The target is MliC, the membrane-bound inhibitor of c-type lysozyme from Enterobacterales.

Target sequence: MKKMLLAVLALGLTGCVNPYNYREDQKPEALFSTSRDASDVQQCILAAWQNTPLMSAILQQKTGMYYSVLASGDNVDVYSDNGRTLIKFYSLRGSLDITNGKEKRISGIKSCL

Starting antibody Fv, with VH and VL each numbered sequentially: VH: EVQLQQSGAELVKPGASVKLSCKASGYNLNFIEAYWVKQRPGQGPEWIGEINNSGGVTKFNEKFKSKATLTVDKSSSTAYIQLSSLTSEDSAVYYCSSYGLPPNSPHGKEYWGQGTTLTVSS VL: DVVMTQTPKFLLVSAGDRVTITCKASQSAKDKVAWYQQKPGQSPKLLIYYASKRHTGVPDRFTGSGYGTDFTFTISAVQAEDLAVYFCQQSYGETVTFGGGTKLEIK

Computed backbone of the complex, before any changes:
Amino acid sequence: MKKMLLAVLALGLTGCVNPYNYREDQKPEALFSTSRDASDVQQCILAAWQNTPLMSAILQQKTGMYYSVLASGDNVDVYSDNGRTLIKFYSLRGSLDITNGKEKRISGIKSCL
Amino acid sequence: EVQLQQSGAELVKPGASVKLSCKASGYNLNFIEAYWVKQRPGQGPEWIGEINNSGGVTKFNEKFKSKATLTVDKSSSTAYIQLSSLTSEDSAVYYCSSYGLPPNSPHGKEYWGQGTTLTVSS
Amino acid sequence: DVVMTQTPKFLLVSAGDRVTITCKASQSAKDKVAWYQQKPGQSPKLLIYYASKRHTGVPDRFTGSGYGTDFTFTISAVQAEDLAVYFCQQSYGETVTFGGGTKLEIK
């Protein structure tokens, strides 16, 4: 199948975002820290997002130091730094977010801090 | 250079309330949360609570539940602690702390304010 | 709350001496113990996190060890600039608690 037929050349696009490159190609939507272990925080966020899935599959992933939760363009990385657990949330949802999807994802993260 | 700037010393009477501030500043740093510590002379620090940069109190010491209220003004990057019904037991230095993260690095650093001395005296 | 019992309260030593400070937690803090330095008139400064890991820029003469309830902080060869109060801190679970502190003075 020709992928180029589905490629929308929206002005300002510099690359495609996927489950493996989002942290390099996006700026974090939100940042958090906690004293809880990174793996425990990942499991807590996984459960929280599964309770409010927003019609997405909620998946977990381990990439190097990152404990991640993925939800179709709503991605969170959880990792340890200097005795704190840091959380970076990335979202492909734009400024027009009719269902408040970003806020719902962030609410799930905050419940796990 | 100071990255967390706290408000100046306060001298107040018993029974009053006071609001102390902690302003985060620093180029190329994101400050993720603020937490507050009380320290009386010759004593170890007491942790009061933690508030994220979106204004949610994430953890709080039950000892301070009726004494302290934490808030954040995101637009000015300023955290606040309000202390109510002041007594001489509230006389202390109050510190704020936050984790500062550069935008293009996974690694950050813990920063502290210079402290604010609160004196409650009749 | 987890009580952190820190000993000794006071140390008077000579430059070059080895200093050892201990903290005992009333219940397991696993490895979630930090050590702070507070020089006179200054705010606390993080030295050690996760019981044994140095924070960025901390000299290697500062070390920590322990797991569970027993924690040790060591300065291998004390220097004059190490005059400070030192605190342990636990952050395992829902609360953060500090030890009572150890005042280190240099002859």

All structures and binding effects reported here are computed predictions rather than measurements.

## Variant 1: VH I32S, N52D and G108R

In the starting design, the initial running best, VH I32 (CDR-H1) lies against target L31, F32 and S33. VH N52 (CDR-H2) grazes target L113, and the backbone of VH G108 (CDR-H3) hydrogen-bonds to target D81 and N82. In simulations of the complex, this variant binds far less favorably than the running best and is discarded. No reliable pose emerges, so the cause is uncertain. Serine gives up nonpolar surface, and arginine may not fit where glycine brings the backbone close to the target.

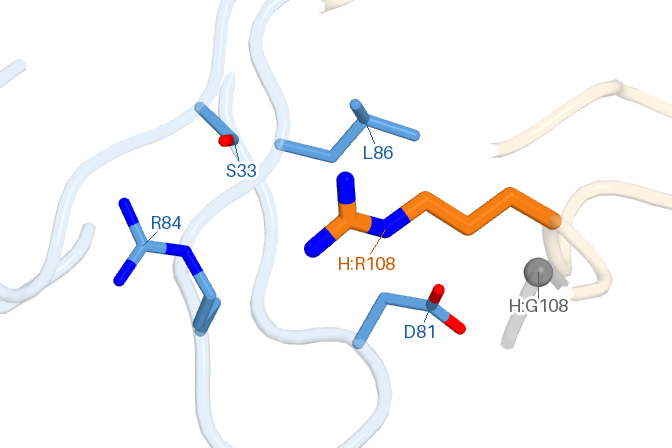
VH G108R near target S33, D81, R84 and L86, with the old side chain in gray, the new one in orange and target residues in blue. In every panel, a dashed line is a polar contact in that particular model; the text follows the consensus of the predictions, so the two can differ.

## Variant 2: VH G108F and VL Y49Q

VH G108 bonds to target D81 and N82 through its backbone, while the framework residue VL Y49 rests on target N82 and G83. With both changes in place, the binder is predicted to fall far short of the running best, which stands. Again the complex cannot be placed with confidence. Position 108 may lack room for a large side chain, although losing the tyrosine ring could matter as much.

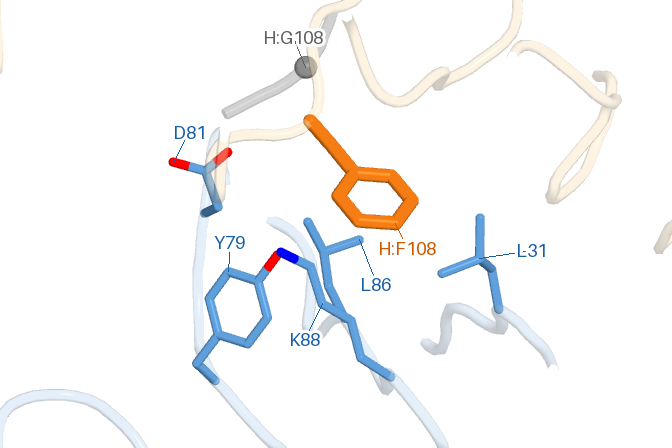
VH G108F with target L31, Y79, D81, L86 and K88.

## Variant 3: VH N30Y and N52Q

VH N30 (CDR-H1) contacts target L31, and VH N52 only just reaches target L113. Against the running best, this pair likely wins on predicted binding and is carried forward. VH Y30 stays on target L31, while VH Q52 lies against target F32 and L113 and hydrogen-bonds to the backbone of target S33. VH S54 gains contact with target F32, though VH L101 leaves target L31. Glutamine's extra methylene plausibly lets it cover nonpolar surface while placing its amide at the strand, but the tyrosine may share the credit.

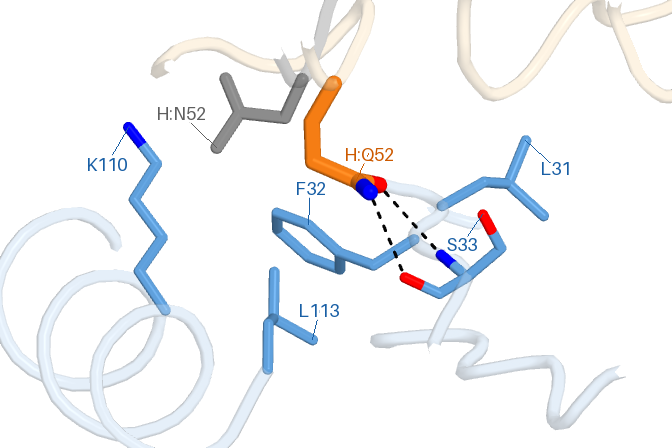
VH N52Q with target L31, F32, S33, K110 and L113.

## Variant 4: VH Q52N, VH K109R and VL E94D

VH Q52 spans target F32, S33 and L113, whereas VH K109 (CDR-H3) and VL E94 (CDR-L3) have no lasting contact with the target. Incorporating these changes is expected to reduce affinity, and they are dropped. VH N52 hydrogen-bonds to both the backbone and side chain of target S33 but loses the packing on target F32 and L113. The other new residues stay off the target, which suggests that extra polar bonding does not repay the lost nonpolar contact.

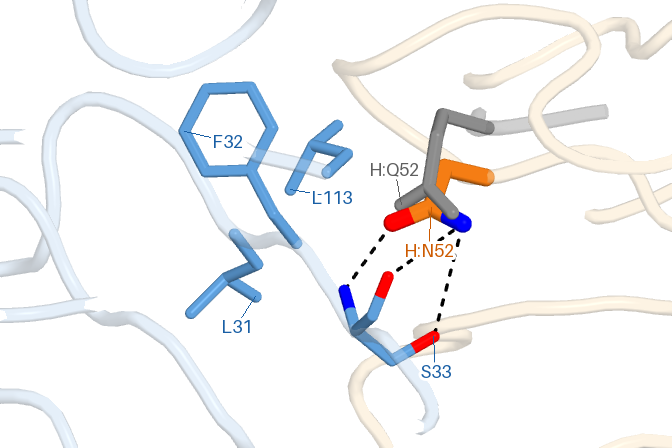
VH Q52N with target L31, F32, S33 and L113.

## Variant 5: VH Y99V, VH S105G and VL Y49L

VH Y99 (CDR-H3) hydrogen-bonds to target D81 and N82 and also lies against target R84 and L86. The backbone of VH S105, in the same loop, bonds to target K88, and VL Y49 covers target N82 and G83. In simulations, the variant binds far less favorably than the running best and is set aside. It yields no trustworthy pose. Removing both aromatic rings from around the target's D81–R84 turn is a plausible cause, and glycine may also loosen CDR-H3.

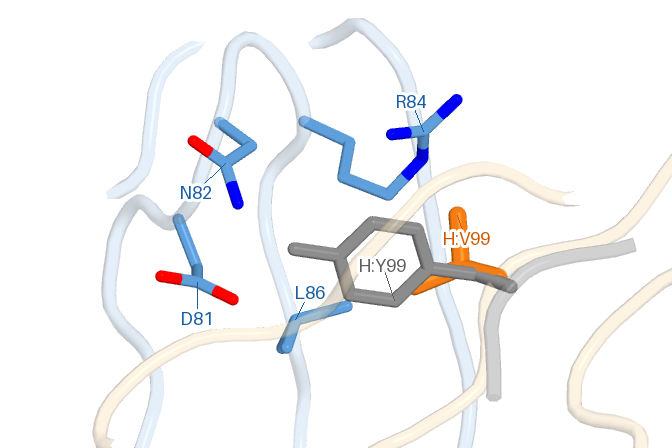
VH Y99V, laid onto the earlier design's pose, with target D81, N82, R84 and L86.

## Variant 6: VH K109R and VL V96Y

Neither VH K109 nor VL V96 (CDR-L3) touches the target consistently. With these changes in place, the modelled binder appears to underperform the running best, so neither is kept. VL Y96 hydrogen-bonds to target S35, and VH R109 brushes target N82. However, VH Y99 shifts toward target S33 and the D81 backbone, losing target N82 and L86, and VL D31 approaches the like-charged target D37. These rearrangements may outweigh the new bond.

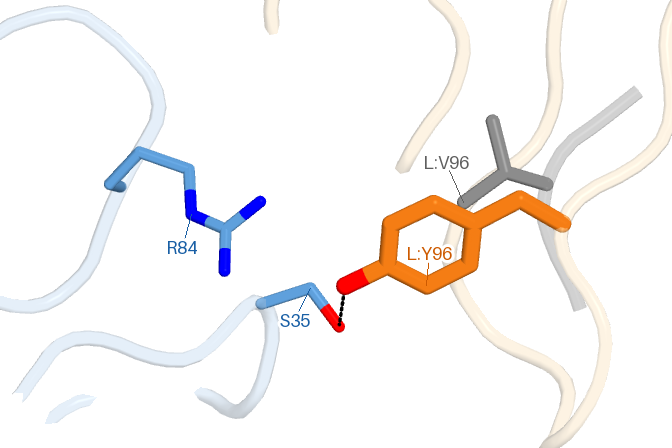
VL V96Y with target S35 and R84.

## Variant 7: VH P106L and VL Y49R

VH P106 (CDR-H3) sits against target M65 and Y79, with a backbone hydrogen bond to the latter. VL Y49 lies over target N82 and G83. Against the running best, the pair likely loses heavily on predicted binding and is rejected. VH L106 keeps target M65 and the backbone bond but no longer packs against target Y79. VL R49 retains its contacts and bonds to the target N82 backbone, yet brings positive charge near target R84. VH Y99 also loses target N82. Repulsion and poorer packing probably both contribute.

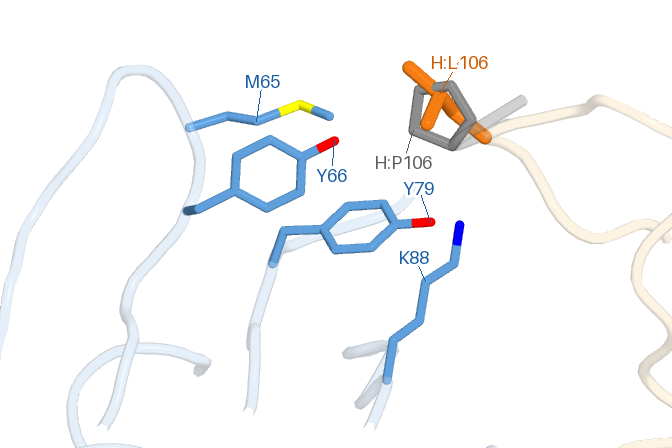
VH P106L with target M65, Y66, Y79 and K88.

## Variant 8: VH Y35F, Q52L and P106I

VH Y35 (CDR-H1) skims target R84, VH Q52 engages target F32, S33 and L113, and VH P106 meets target M65 and Y79. Incorporating the three changes is predicted to lower affinity, leaving the running best unchanged. VH F35 remains peripheral. VH L52 keeps only target F32, and VH Y99 loses target N82 and L86. Like leucine before it, VH I106 loses the packing against target Y79, suggesting that proline's compact ring suits this aromatic neighbor better than a branched chain.

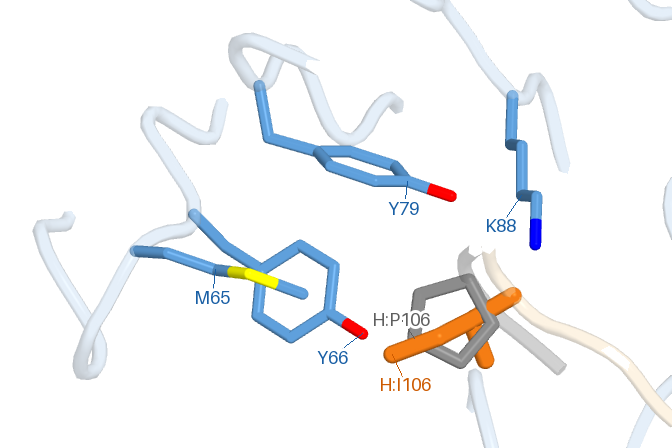
VH P106I with target M65, Y66, Y79 and K88.

## Variant 9: VH S105P, VL H55K and VL G93V

The VH S105 backbone bonds to target K88, VL H55 (CDR-L2) rests against target N82, and VL G93 (CDR-L3) lightly touches target S35. In simulations, this variant binds much less favorably than the running best and is not retained. None of the new residues holds a stable contact, and VH L101 leaves target L86. Adding proline and removing glycine both restrict the backbone, which may reshape the CDR3 loops, but the effects cannot be separated.

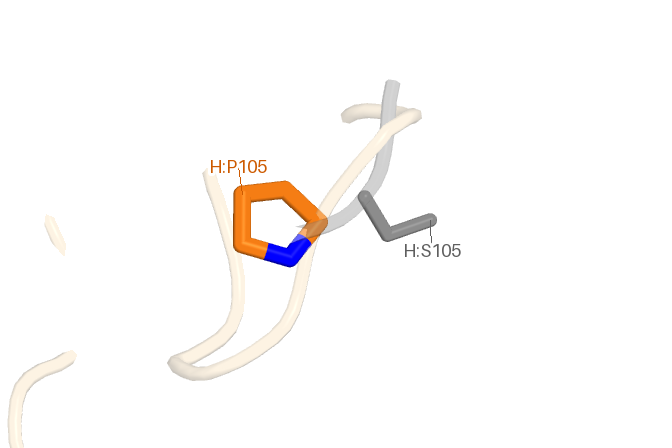
VH S105P, with the old binder laid onto the new pose and no target residue close enough to be drawn.

## Variant 10: VH S54A and VL Y50N

VH S54 (CDR-H2) contacts target F32 and hydrogen-bonds to the target L31 backbone and, through its own backbone, to target K110. VL Y50 (CDR-L2) bonds to target S80 and covers target G83. With both changes in place, the binder appears to roughly match the running best in predicted binding, and the running best stays. VH A54 keeps only target F32, and VL N50 scarcely reaches target G83. The lost hydrogen bonds seem to contribute little, perhaps because water can replace them.

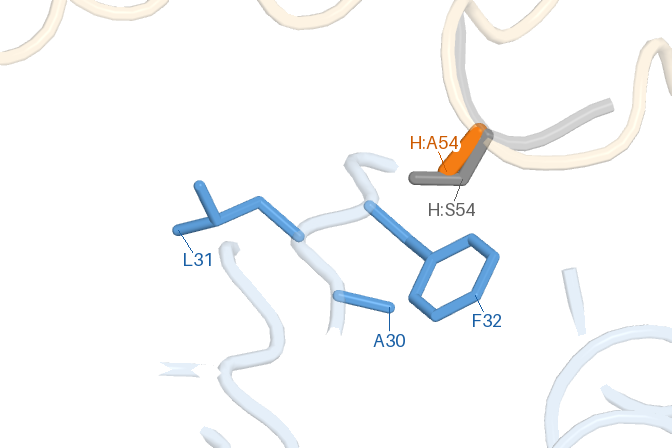
VH S54A with target A30, L31 and F32.

## Variant 11: VH Q52Y, Y99F and E110R

VH Q52 contacts target F32, S33 and L113, VH Y99 hydrogen-bonds to target D81 and N82, and VH E110 (CDR-H3) forms a salt bridge with target R84. Against the running best, the variant likely loses by a wide margin on predicted binding and is discarded. VH Y52 gives up target F32. VH F99 keeps target R84 and L86 but, lacking a hydroxyl, loses target D81 and N82. VH R110 turns attraction to target R84 into probable repulsion. Any of these could contribute.

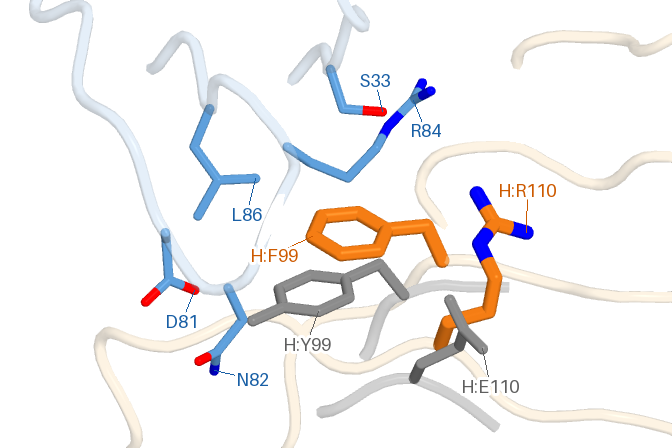
VH Y99F and E110R with target S33, D81, N82, R84 and L86.

## Variant 12: VH S54G, K59R and Y99M

VH S54 touches target L31, F32 and K110, VH K59 (CDR-H2) bonds to target S35, and VH Y99 reaches target D81, N82, R84 and L86. Incorporating these changes is expected to cut affinity sharply, so none is kept. VH R59 preserves its bond, but VH G54 merely grazes target K110, VH M99 retains only target R84, and the VH E110 salt bridge disappears. Together with the valine and phenylalanine variants, this suggests that position 99 needs both ring and hydroxyl, though it is never changed alone.

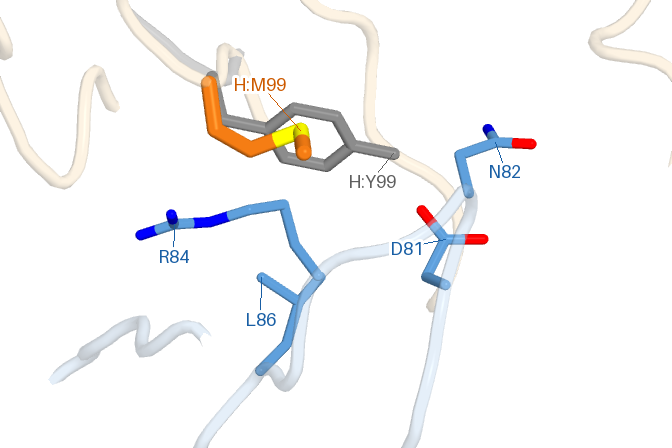
VH Y99M with target D81, N82, R84 and L86.

## Variant 13: VH Y35F, VH L101A and VL Y49D

VH Y35 is marginally in contact with target R84, VH L101 (CDR-H3) meets target L86, and VL Y49 covers target N82 and G83. In simulations, the variant binds far less favorably than the running best and is dropped. VH F35 and A101 make no stable contact, and VL D49 keeps only target N82. New contacts from VH P103 to target P28 and K88 evidently do not compensate. The smaller side chains probably leave too much surface uncovered.

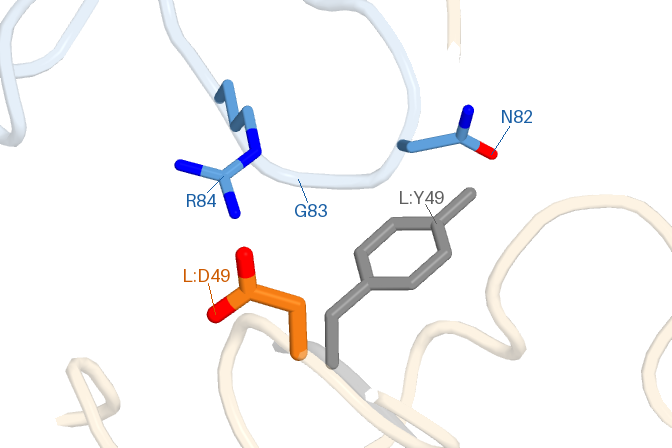
VL Y49D with target N82, G83 and R84.

## Variant 14: VH E33L, VH G55Y and VL V96Y

VH E33 (CDR-H1) hydrogen-bonds to target S33, VH G55 (CDR-H2) just brushes target K110, and VL V96 makes no regular contact. With these changes in place, the modelled binder appears to outbind the running best and replaces it. VH L33 lies against target S33, and VH Y55 reaches target F32 and the helix residues I106 and K110. VL Y96 both covers and hydrogen-bonds to target S35.

The added packing seems to outweigh losing the VH Y99 bond to target N82, the VH L101 contact with target L86 and the VH E110 salt bridge. VL V96Y also appears in the weaker-predicted variant 6, so its value may depend on its partners, and no single change can be credited.

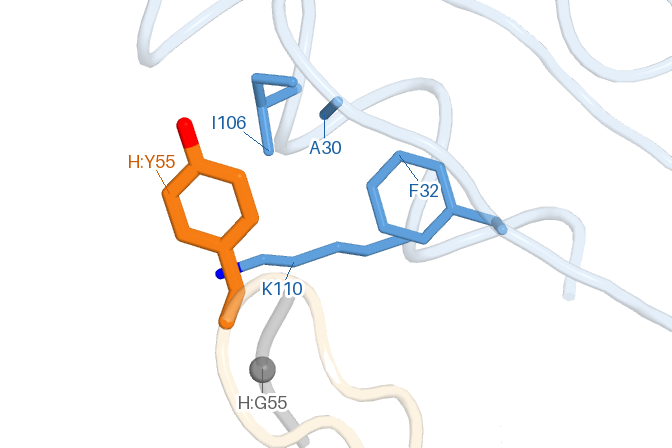
VH G55Y with target A30, F32, I106 and K110.

## Variant 15: VH I32W and Q52L

VH I32 nestles among target L31, F32, S33 and L86, while VH Q52 contacts target F32, L113 and the S33 backbone. Against the new running best, this pair likely loses badly on predicted binding and is rejected. No dependable pose is obtained. Tryptophan may be too bulky for the site, and leucine cannot reproduce glutamine's hydrogen bond.

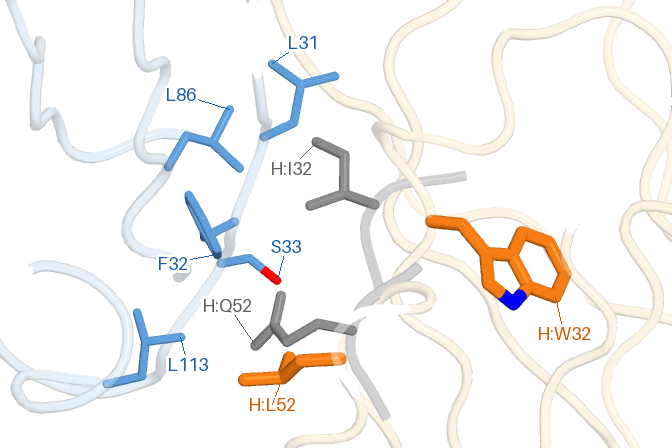
VH Q52L and I32W with target L31, F32, S33, L86 and L113.

## Variant 16: VH I32M and VL Y49L

VH I32 touches target L31, F32, S33 and L86, and VL Y49 spans target N82 and G83. Incorporating both changes is predicted to reduce affinity greatly, and the running best stands. VH M32 keeps only target L31, and VL L49 only target N82. VH Y99 regains its bond to target N82, but the VL S91 backbone loses its bond to target S35. Both replacements are hydrophobic, so shape probably matters here beyond nonpolar character.

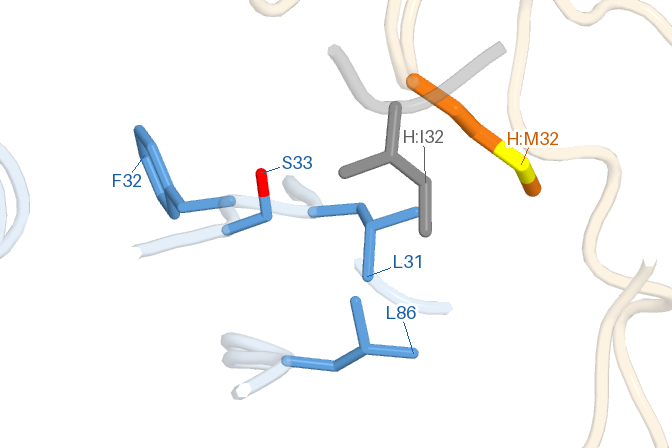
VH I32M with target L31, F32, S33 and L86.

## Final design and target preferences

The overall best is variant 14, which carries VH N30Y, E33L, N52Q and G55Y and VL V96Y. Its interface is modelled with confidence, and it is predicted to bind far better than the starting design.

Final sequence: VH: EVQLQQSGAELVKPGASVKLSCKASGYNLYFILAYWVKQRPGQGPEWIGEIQNSYGVTKFNEKFKSKATLTVDKSSSTAYIQLSSLTSEDSAVYYCSSYGLPPNSPHGKEYWGQGTTLTVSS VL: DVVMTQTPKFLLVSAGDRVTITCKASQSAKDKVAWYQQKPGQSPKLLIYYASKRHTGVPDRFTGSGYGTDFTFTISAVQAEDLAVYFCQQSYGETYTFGGGTKLEIK

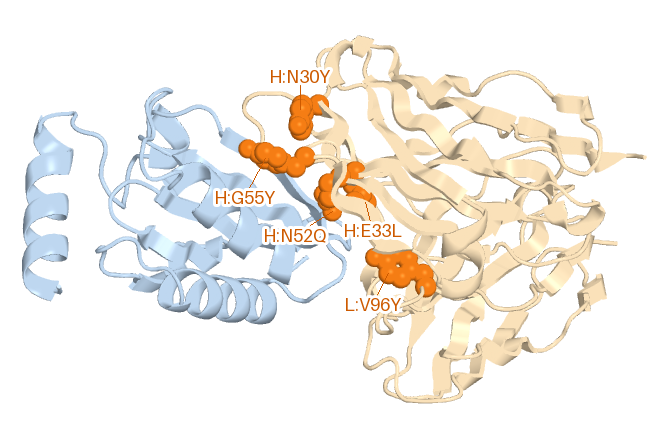
The whole final complex, with the target in pale blue, the binder in pale orange and side chains that differ from the start as orange spheres.

Because every variant combines changes, preferences at single positions are inferences. Along the target's L31–S33 strand and neighboring I106, K110 and L113, the predictions favor close packing: a compact, branched isoleucine at VH 32, and a glutamine at VH 52 that both covers nonpolar surface and bonds to the backbone. Tyrosines at VH 30 and 55, leucine at VH 33 and a VL 96 tyrosine reaching target S35 are favored in the combinations tested.

Around the target's Y79–L86 hairpin, the predictions favor tyrosine at VH 99 for its ring and hydroxyl, proline at VH 106 against target Y79, glycine at VH 108 for a close backbone approach, and a flat tyrosine ring at VL 49 over target N82 and G83. VH H107 bonding to target D81 and VL K32 pairing with target D37 persist in the final design but are untested. The hydrogen bonds of VH S54 and VL Y50 appear dispensable.

The predictions disfavor bulk at VH 32 or 108, positive charge beside target R84, and trading well-fitted packing for an extra hydrogen bond.